# Mutating a minibinder against N-acetylglutamate synthase

The target is a GNAT-family N-acetylglutamate synthase from Micromonospora.

Target sequence: MASIQVRPAGPGDHADLAALHEREWGGPYVVVHDTRYDLRELPTLVAVDGAGGFAGALVHRLADNGLEVVSLAATAPGNGAGSALLAAAEAVATAAGAGRLWLVTTNDNLRALRFYQRRGLRIVAVDPGAVDRARAAKPSIPRLGEDDIPLHDELRLERRLTGREVRP

Starting binder sequence: MYLVYYSRDEDDNAYIYAVIYDPKTGFVLNLPLAKFDPDITDEELEEIIEKLYEEADKNPGYLVEYYEEVAKQ

Predicted complex (target, then binder):
């Protein structure tokens, strides 16, 4: 079985995090729900594989009785980092007394939608045209996303945290 | 504190893991506990996880001990 450890990011992770964020987002900034986040300023969990290799990261924000997953990415599909990172974020949220874990993704991001729904998150809101509004302010946002799906909308996914739940 | 969860890979193989989290240090440990062929149902996985929680409630070290036994194999 693949072994993934998760821990808080440290100074030694900065280069790996920068490379991951550059590859996934074009840099350290993420814009979701009309908010611009600098990923370098937020708490980050890193995943390390059994050989000690960097396997992924999750950036989160605790506020208002919830934990927001601001970004989640793995260095390779199916390496186990996503599941381990999400479970670790749920442990962080539960220990802090947060009542829910939530995130926002875009309408084109089919891999995220599959990943999160299979792990018990549900779509709770749609913001039609949210990406269109973000693009008006930041024209570099592409018109086509994953699988050439036109980018237009944001989807909020969340799961209530009630303690000892069995999780897919 | 700990959580036990399952996940499936692209071929629907199922895996059970434990997360052990230390709020003081922020350290998180993700322990692979078991692997199952695709035909195991989610209900069966949930039953196994409930039993793991029951044993962990009785013995705080249970999940680490379970992992160590699996790792010998």
């Amino acid at each position: 079985m693949a072994s993934i450890q998760v821990r808080p990011a440290g100074p030694g992770d900065h280069a790996d995090l920068a490379a991951l964020h550059e590859r996934e987002w074009g840099g350290p900034y993420v814009v979701v729900h009309d908010t611009r986040y600098d990923l370098r300023e937020l708490p980050t969990l890193v995943a390390v594989d059994g050989a000690g290799g960097f396997a992924g990261a999750l950036v989160h924000r605790l506020a208002d009785n919830g934990l927001e997953v601001v970004s989640l990415a793995a260095t390779a599909p199916g390496n186990g980092a996503g599941s381990a990172l999400l479970a670790a974020a749920e442990a962080v949220a539960t220990a802090a007394g947060a009542g829910r874990l939530w995130l926002v993704t875009t309408n084109d991001n089919l891999r995220a939608l599959r990943f999160y729904q299979r792990r018990g998150l549900r779509i709770v809101a749609v913001d039609p045209g949210a990406v269109d509004r973000a693009r008006a302010a930041k024209p570099s946002i592409p018109r086509l996303g994953e699988d050439d799906i036109p980018l237009h909308d944001e989807l909020r996914l969340e799961r209530r945290l009630t303690g000892r739940e069995v999780r897919p | 504190m700990y959580l036990v969860y399952y996940s499936r890979d692209e071929d629907d193989n199922a895996y059970i893991y434990a997360v052990i989290y230390d709020p003081k240090t922020g350290f998180v440990l993700n322990l692979p506990l078991a692997k199952f062929d695709p035909d195991i149902t989610d209900e069966e996985l949930e039953e196994i996880i409930e039993k793991l929680y029951e044993e962990a409630d009785k013995n705080p070290g249970y999940l680490v001990e379970y992992y160590e036994e699996v790792a010998k194999q």

All structures and binding effects here are model predictions, so experiments might show something different.

## Step 1: K35R

Problem: Does binder mutation K35R favour or disfavour complex formation?

Solution: Neither; predicted binding is about the same. In the binder's third strand, K35 only grazes target M1, and arginine makes no consistent contact. Keeping the positive charge at such a marginal position seems to matter little, and the starting sequence remains the working design.

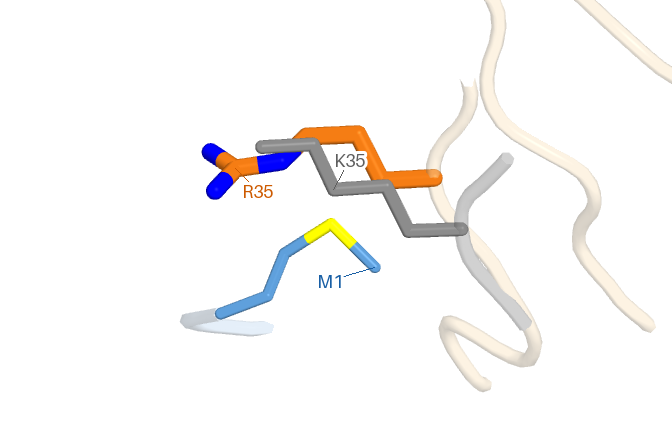
K35R beside target M1, with the old side chain gray, the new one orange and target residues blue. Only one of the repeated predictions is pictured each time, with dashes for its possible hydrogen bonds; a bond that most other predictions lack is treated as absent in the text.

## Step 2: N30E

Problem: Does N30E affect how the binder binds the target?

Solution: It seems to: predicted binding weakens. N30, in the binder's third strand, rests against target A84, whereas the glutamate variant cannot be placed reliably. A longer, charged side chain may be unwelcome beside this small nonpolar residue. N30 stays.

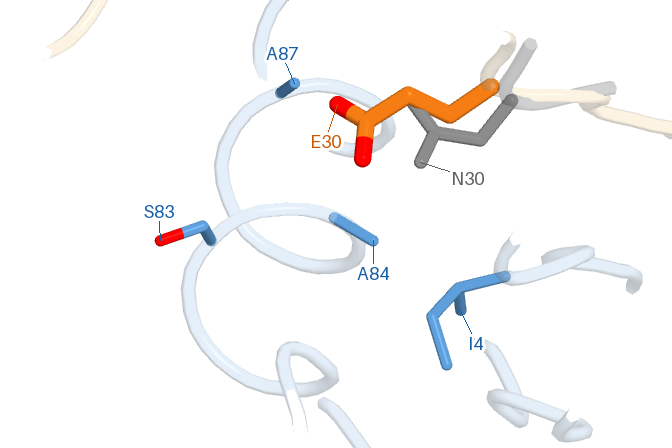
N30E with target I4, S83, A84 and A87.

## Step 3: R8K

Problem: A colleague thinks the R8K variant binds more poorly than the working design. Do the predictions agree?

Solution: No, predicted binding is comparable. R8, in the binder's first strand, brushes target R118 and R119, while lysine brushes only R118. Binder D12 also loses its salt bridge to target R118, which suggests that this bridge is dispensable here. R8 is retained.

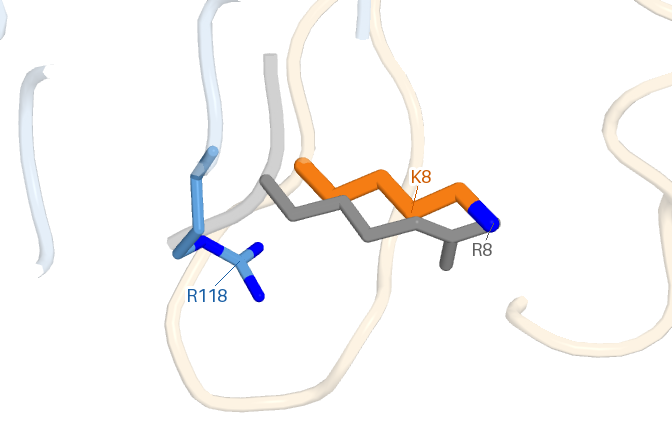
R8K with target R118.

## Step 4: Y21W

Problem: How does Y21W change affinity for the target?

Solution: It is predicted to lower it. Y21, in the binder's second strand, lies against A91, V92 and A95 on a target helix. With tryptophan, no dependable binding arrangement emerges, perhaps because the double ring fits this nonpolar patch less well. Y21 stays.

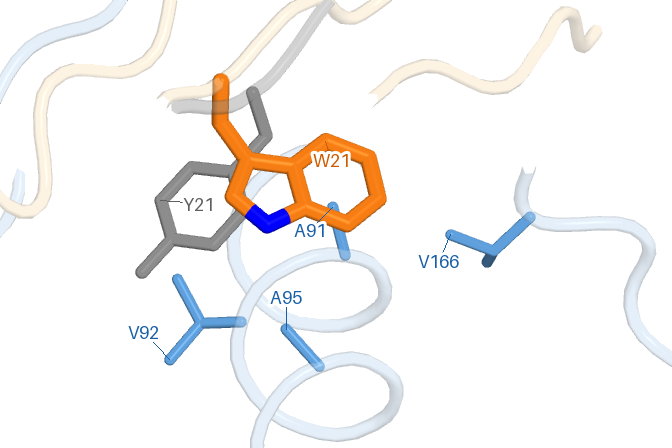
Y21W with target A91, V92, A95 and V166.

## Step 5: Y21L

Problem: Is binding increased, decreased or unchanged by Y21L?

Solution: Decreased, according to the prediction. Tyrosine's contacts with target A91, V92 and A95 give way to an uncertain placement of the binder. Since leucine and tryptophan both fall short, hydrophobicity alone seems insufficient, and tyrosine's shape or hydroxyl may matter. The mutation is dropped.

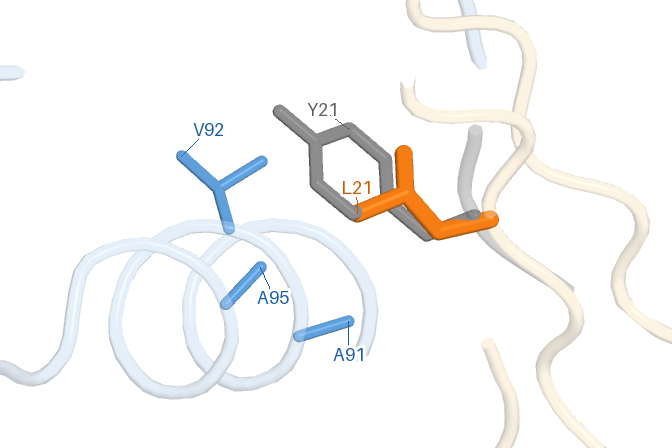
Y21L with target A91, V92 and A95.

## Step 6: G26I

Problem: Is G26I enhancing, neutral or detrimental for interface affinity?

Solution: Detrimental, as modelled. G26, in the binder's third strand, only skims target P8, and the isoleucine variant has no well-defined position on the target. A branched side chain may crowd this spot or restrict a backbone that needs glycine's freedom. G26 remains.

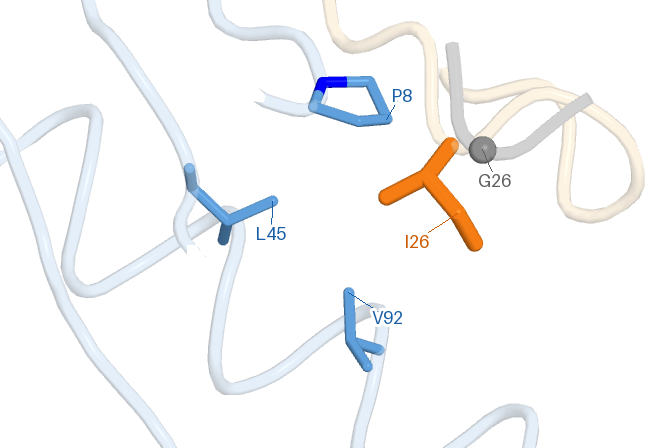
G26I with target P8, L45 and V92.

## Step 7: L33A

Problem: Is complex formation favoured or disfavoured by L33A?

Solution: It is predicted to be disfavoured. L33, in the binder's third strand, hardly reaches target M1, yet alanine leaves the complex uncertain. So faint a contact does not explain the loss; leucine might instead support the binder's own fold. L33 is kept.

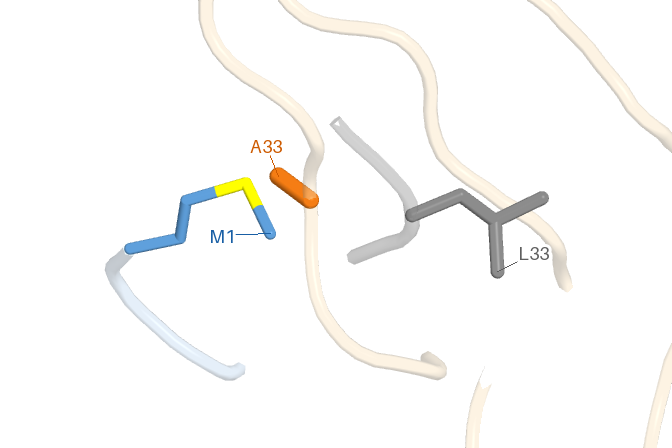
L33A, overlaid on the working design's pose, with target M1.

## Step 8: P32N

Problem: Does P32N make a difference to binding?

Solution: It appears to: computed binding weakens. P32, in the binder's third strand, sits against target M1, while the asparagine variant finds no convincing fit. Proline's rigid, nonpolar ring plausibly suits methionine better than a flexible amide does. P32 stays.

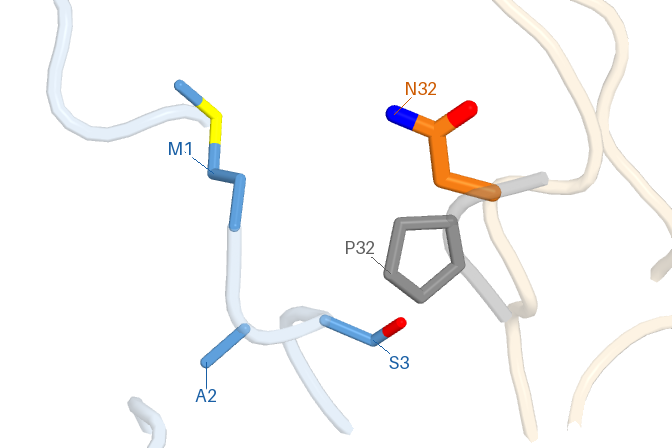
P32N with target M1, A2 and S3.

## Step 9: Y21D

Problem: Is it true, as a colleague suspects, that the Y21D variant binds more poorly than the working design?

Solution: Yes, predicted binding is weaker. Tyrosine covers target A91, V92 and A95, but with aspartate the binder cannot be positioned reliably. A short, charged side chain probably covers less of this patch and is costly to remove from water. Y21 is retained.

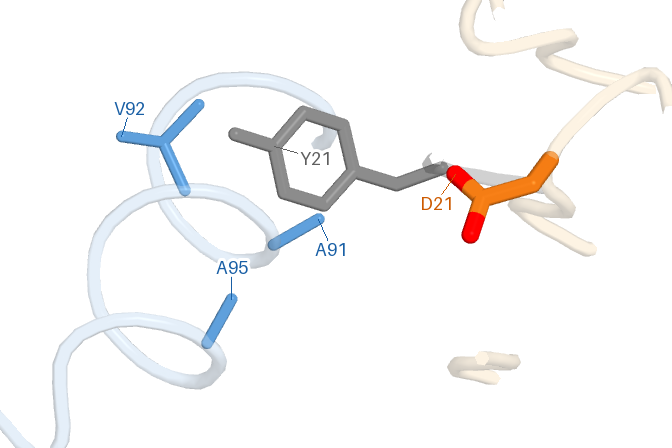
Y21D with target A91, V92 and A95.

## Step 10: A34I

Problem: What does A34I do to affinity?

Solution: It lowers the expected affinity. A34, in the binder's third strand, has only glancing contact with target M1, and the variant's binding geometry is unresolved. The contacts offer no clear cause, though there may be little room for isoleucine. A34 remains.

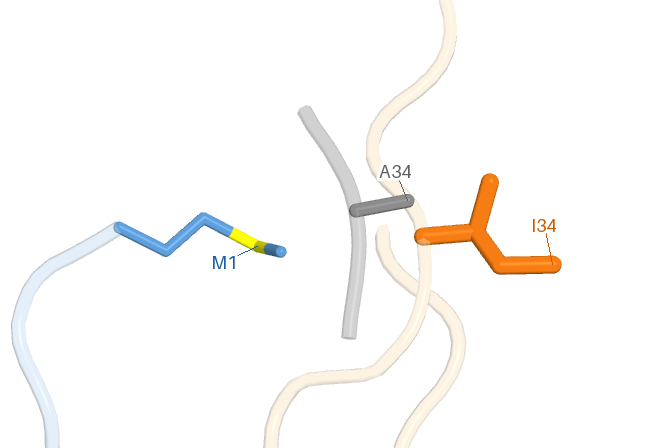
A34I with target M1.

## Step 11: Y53D

Problem: Classify binding after Y53D as increased, decreased or unchanged.

Solution: Decreased, in the prediction. Y53, in the binder's first helix, leans on target R164. Aspartate could in principle pair with arginine, but no trustworthy complex emerges. Losing the ring may cost packing against the target or within the binder. Y53 stays.

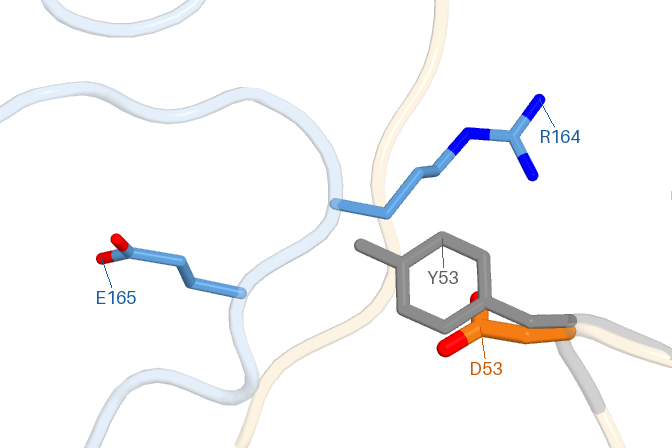
Y53D, overlaid on the working design's pose, with target R164 and E165.

## Step 12: V28A

Problem: Classify the effect of V28A on interface affinity: enhancing, neutral or detrimental?

Solution: Enhancing, by a large predicted margin. V28, in the binder's third strand, forms a backbone hydrogen bond with target V6 and presses against target V6 and A88. Alanine keeps the bond but gives up that packing.

Nearby, binder N30 gains a backbone hydrogen bond with target I4, binder F27 meets target Q5, and binder P32 meets target A2. The smaller side chain may let the two proteins' strands pair more fully. This apparently outweighs the contacts lost between binder L3, Y21 and Y53 and target A91, A95 and R164, respectively. The variant becomes the working design.

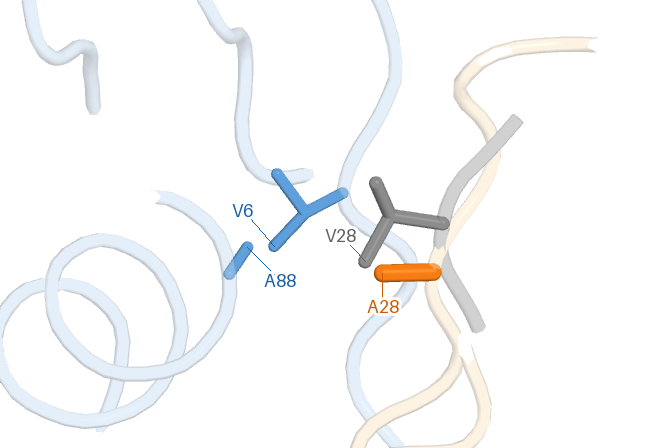
V28A with target V6 and A88.

## Step 13: Y21N

Problem: Does Y21N favour or disfavour complex formation?

Solution: It strongly disfavours it, as modelled. Binder Y21 now rests on target A91 and V92, and asparagine leaves the binding arrangement in doubt. Because asparagine is neutral, charge alone cannot account for the losses here. Tyrosine's particular fit is a likelier explanation across the substitutions tried, and it is kept.

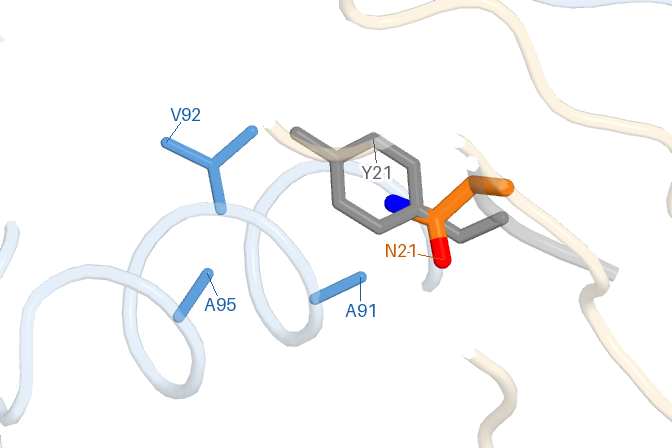
Y21N with target A91, V92 and A95.

## Step 14: G26P

Problem: Does G26P affect binding to the target?

Solution: It seems to: predicted binding weakens greatly. Binder G26 lightly touches target V6, R7 and P8, whereas the proline variant lacks a reliable placement. Like isoleucine, proline adds bulk and limits backbone angles, either of which could disturb the neighbouring strand pairing. G26 stays.

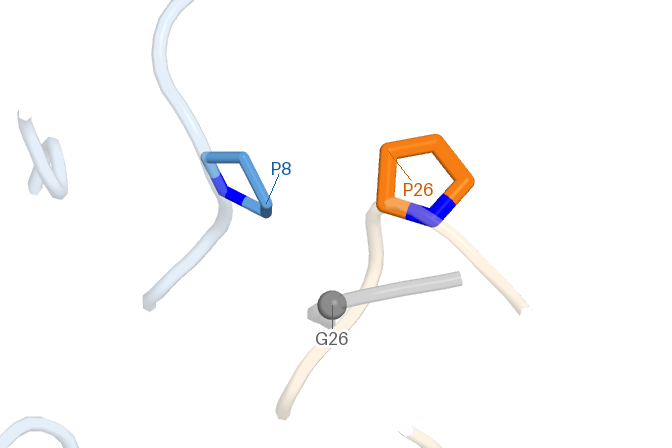
G26P with target P8.

## Step 15: S7D

Problem: A colleague expects the S7D variant to bind more poorly than the working design. Is that so?

Solution: No, it is predicted to bind more strongly. S7, in the binder's first strand, scarcely reaches target S83 and R119. Aspartate forms a hydrogen bond to the former and a salt bridge with the latter, so its carboxylate probably helps by engaging both. S7D joins V28A in the working design.

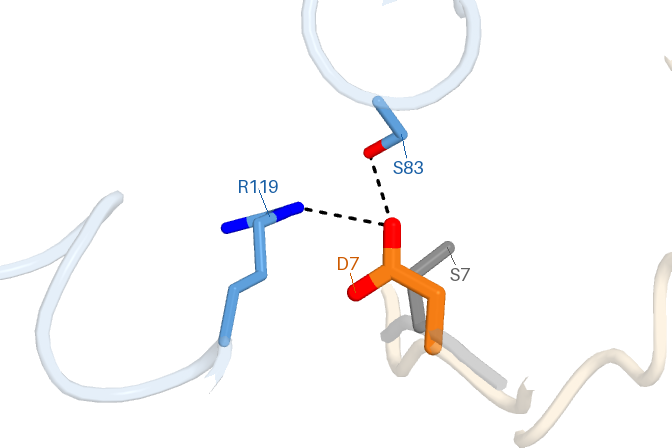
S7D with target S83 and R119.

## Step 16: D7W

Problem: How does D7W change affinity for the target?

Solution: It sharply lowers predicted affinity. Tryptophan lies against target S83 and R119, but aspartate's hydrogen bond and salt bridge are gone. Together with the serine comparison, this suggests that the site rewards complementary charge more than simple contact. Binder D7 is kept.

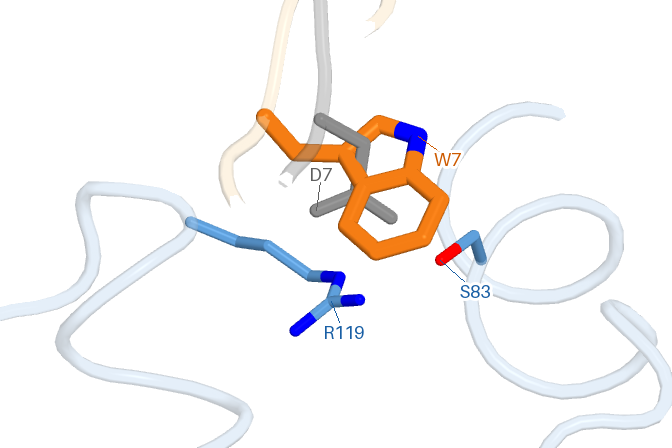
D7W with target S83 and R119.

## Step 17: V19L

Problem: Is binding increased, decreased or unchanged by V19L?

Solution: Increased, according to the prediction. V19, in the binder's second strand, only grazes target A87, while leucine settles against target A87 and A88. Its extra carbon likely supplies the reach needed to meet these short side chains on the helix. V19L is carried forward.

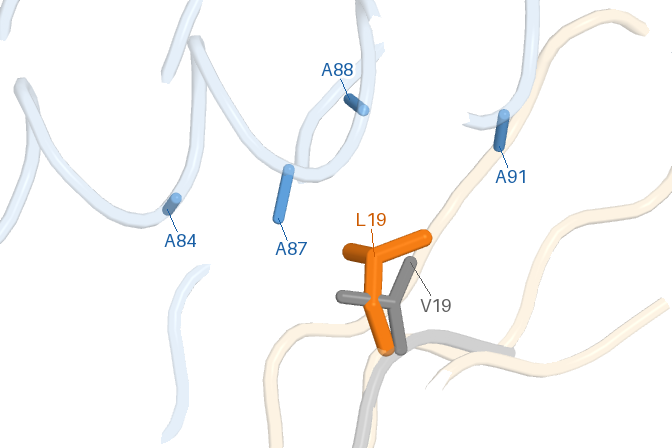
V19L with target A84, A87, A88 and A91.

## The final design

The best design combines V28A, S7D and V19L. It is predicted to bind far better than the starting design, and its interface is modelled with confidence.

Final binder sequence: MYLVYYDRDEDDNAYIYALIYDPKTGFALNLPLAKFDPDITDEELEEIIEKLYEEADKNPGYLVEYYEEVAKQ

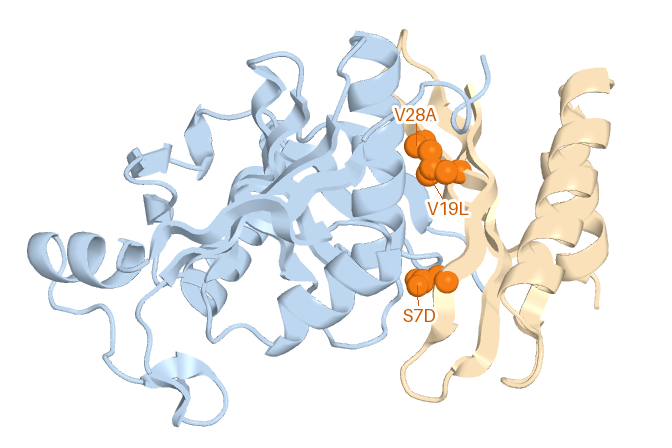
The whole final complex, with the target pale blue, the binder pale orange and the side chains changed from the start as orange spheres.

## What this target wants from a binder

The predictions favour a binder strand that pairs with the target's, through backbone hydrogen bonds from binder A28 and N30 to target V6 and I4. Along this binder strand, they prefer small residues at 26 (glycine) and 28 (alanine), asparagine over glutamate at 30, and proline over asparagine at 32.

Against the target's nonpolar helix face, they favour binder L19 reaching target A87 and A88, and binder Y21 covering target A91 and V92. Beside that face, a carboxylate at binder position 7 suits target S83 and R119. The final model also has salt bridges from binder E10, D12 and D57 to target R114, R118 and R167, respectively, though no mutation tests these directly.

The predictions argue against tryptophan at binder position 7, isoleucine or proline at 26, and larger, aliphatic or short polar replacements for Y21. They also favour keeping binder L33, A34 and Y53, for reasons the target contacts do not fully explain.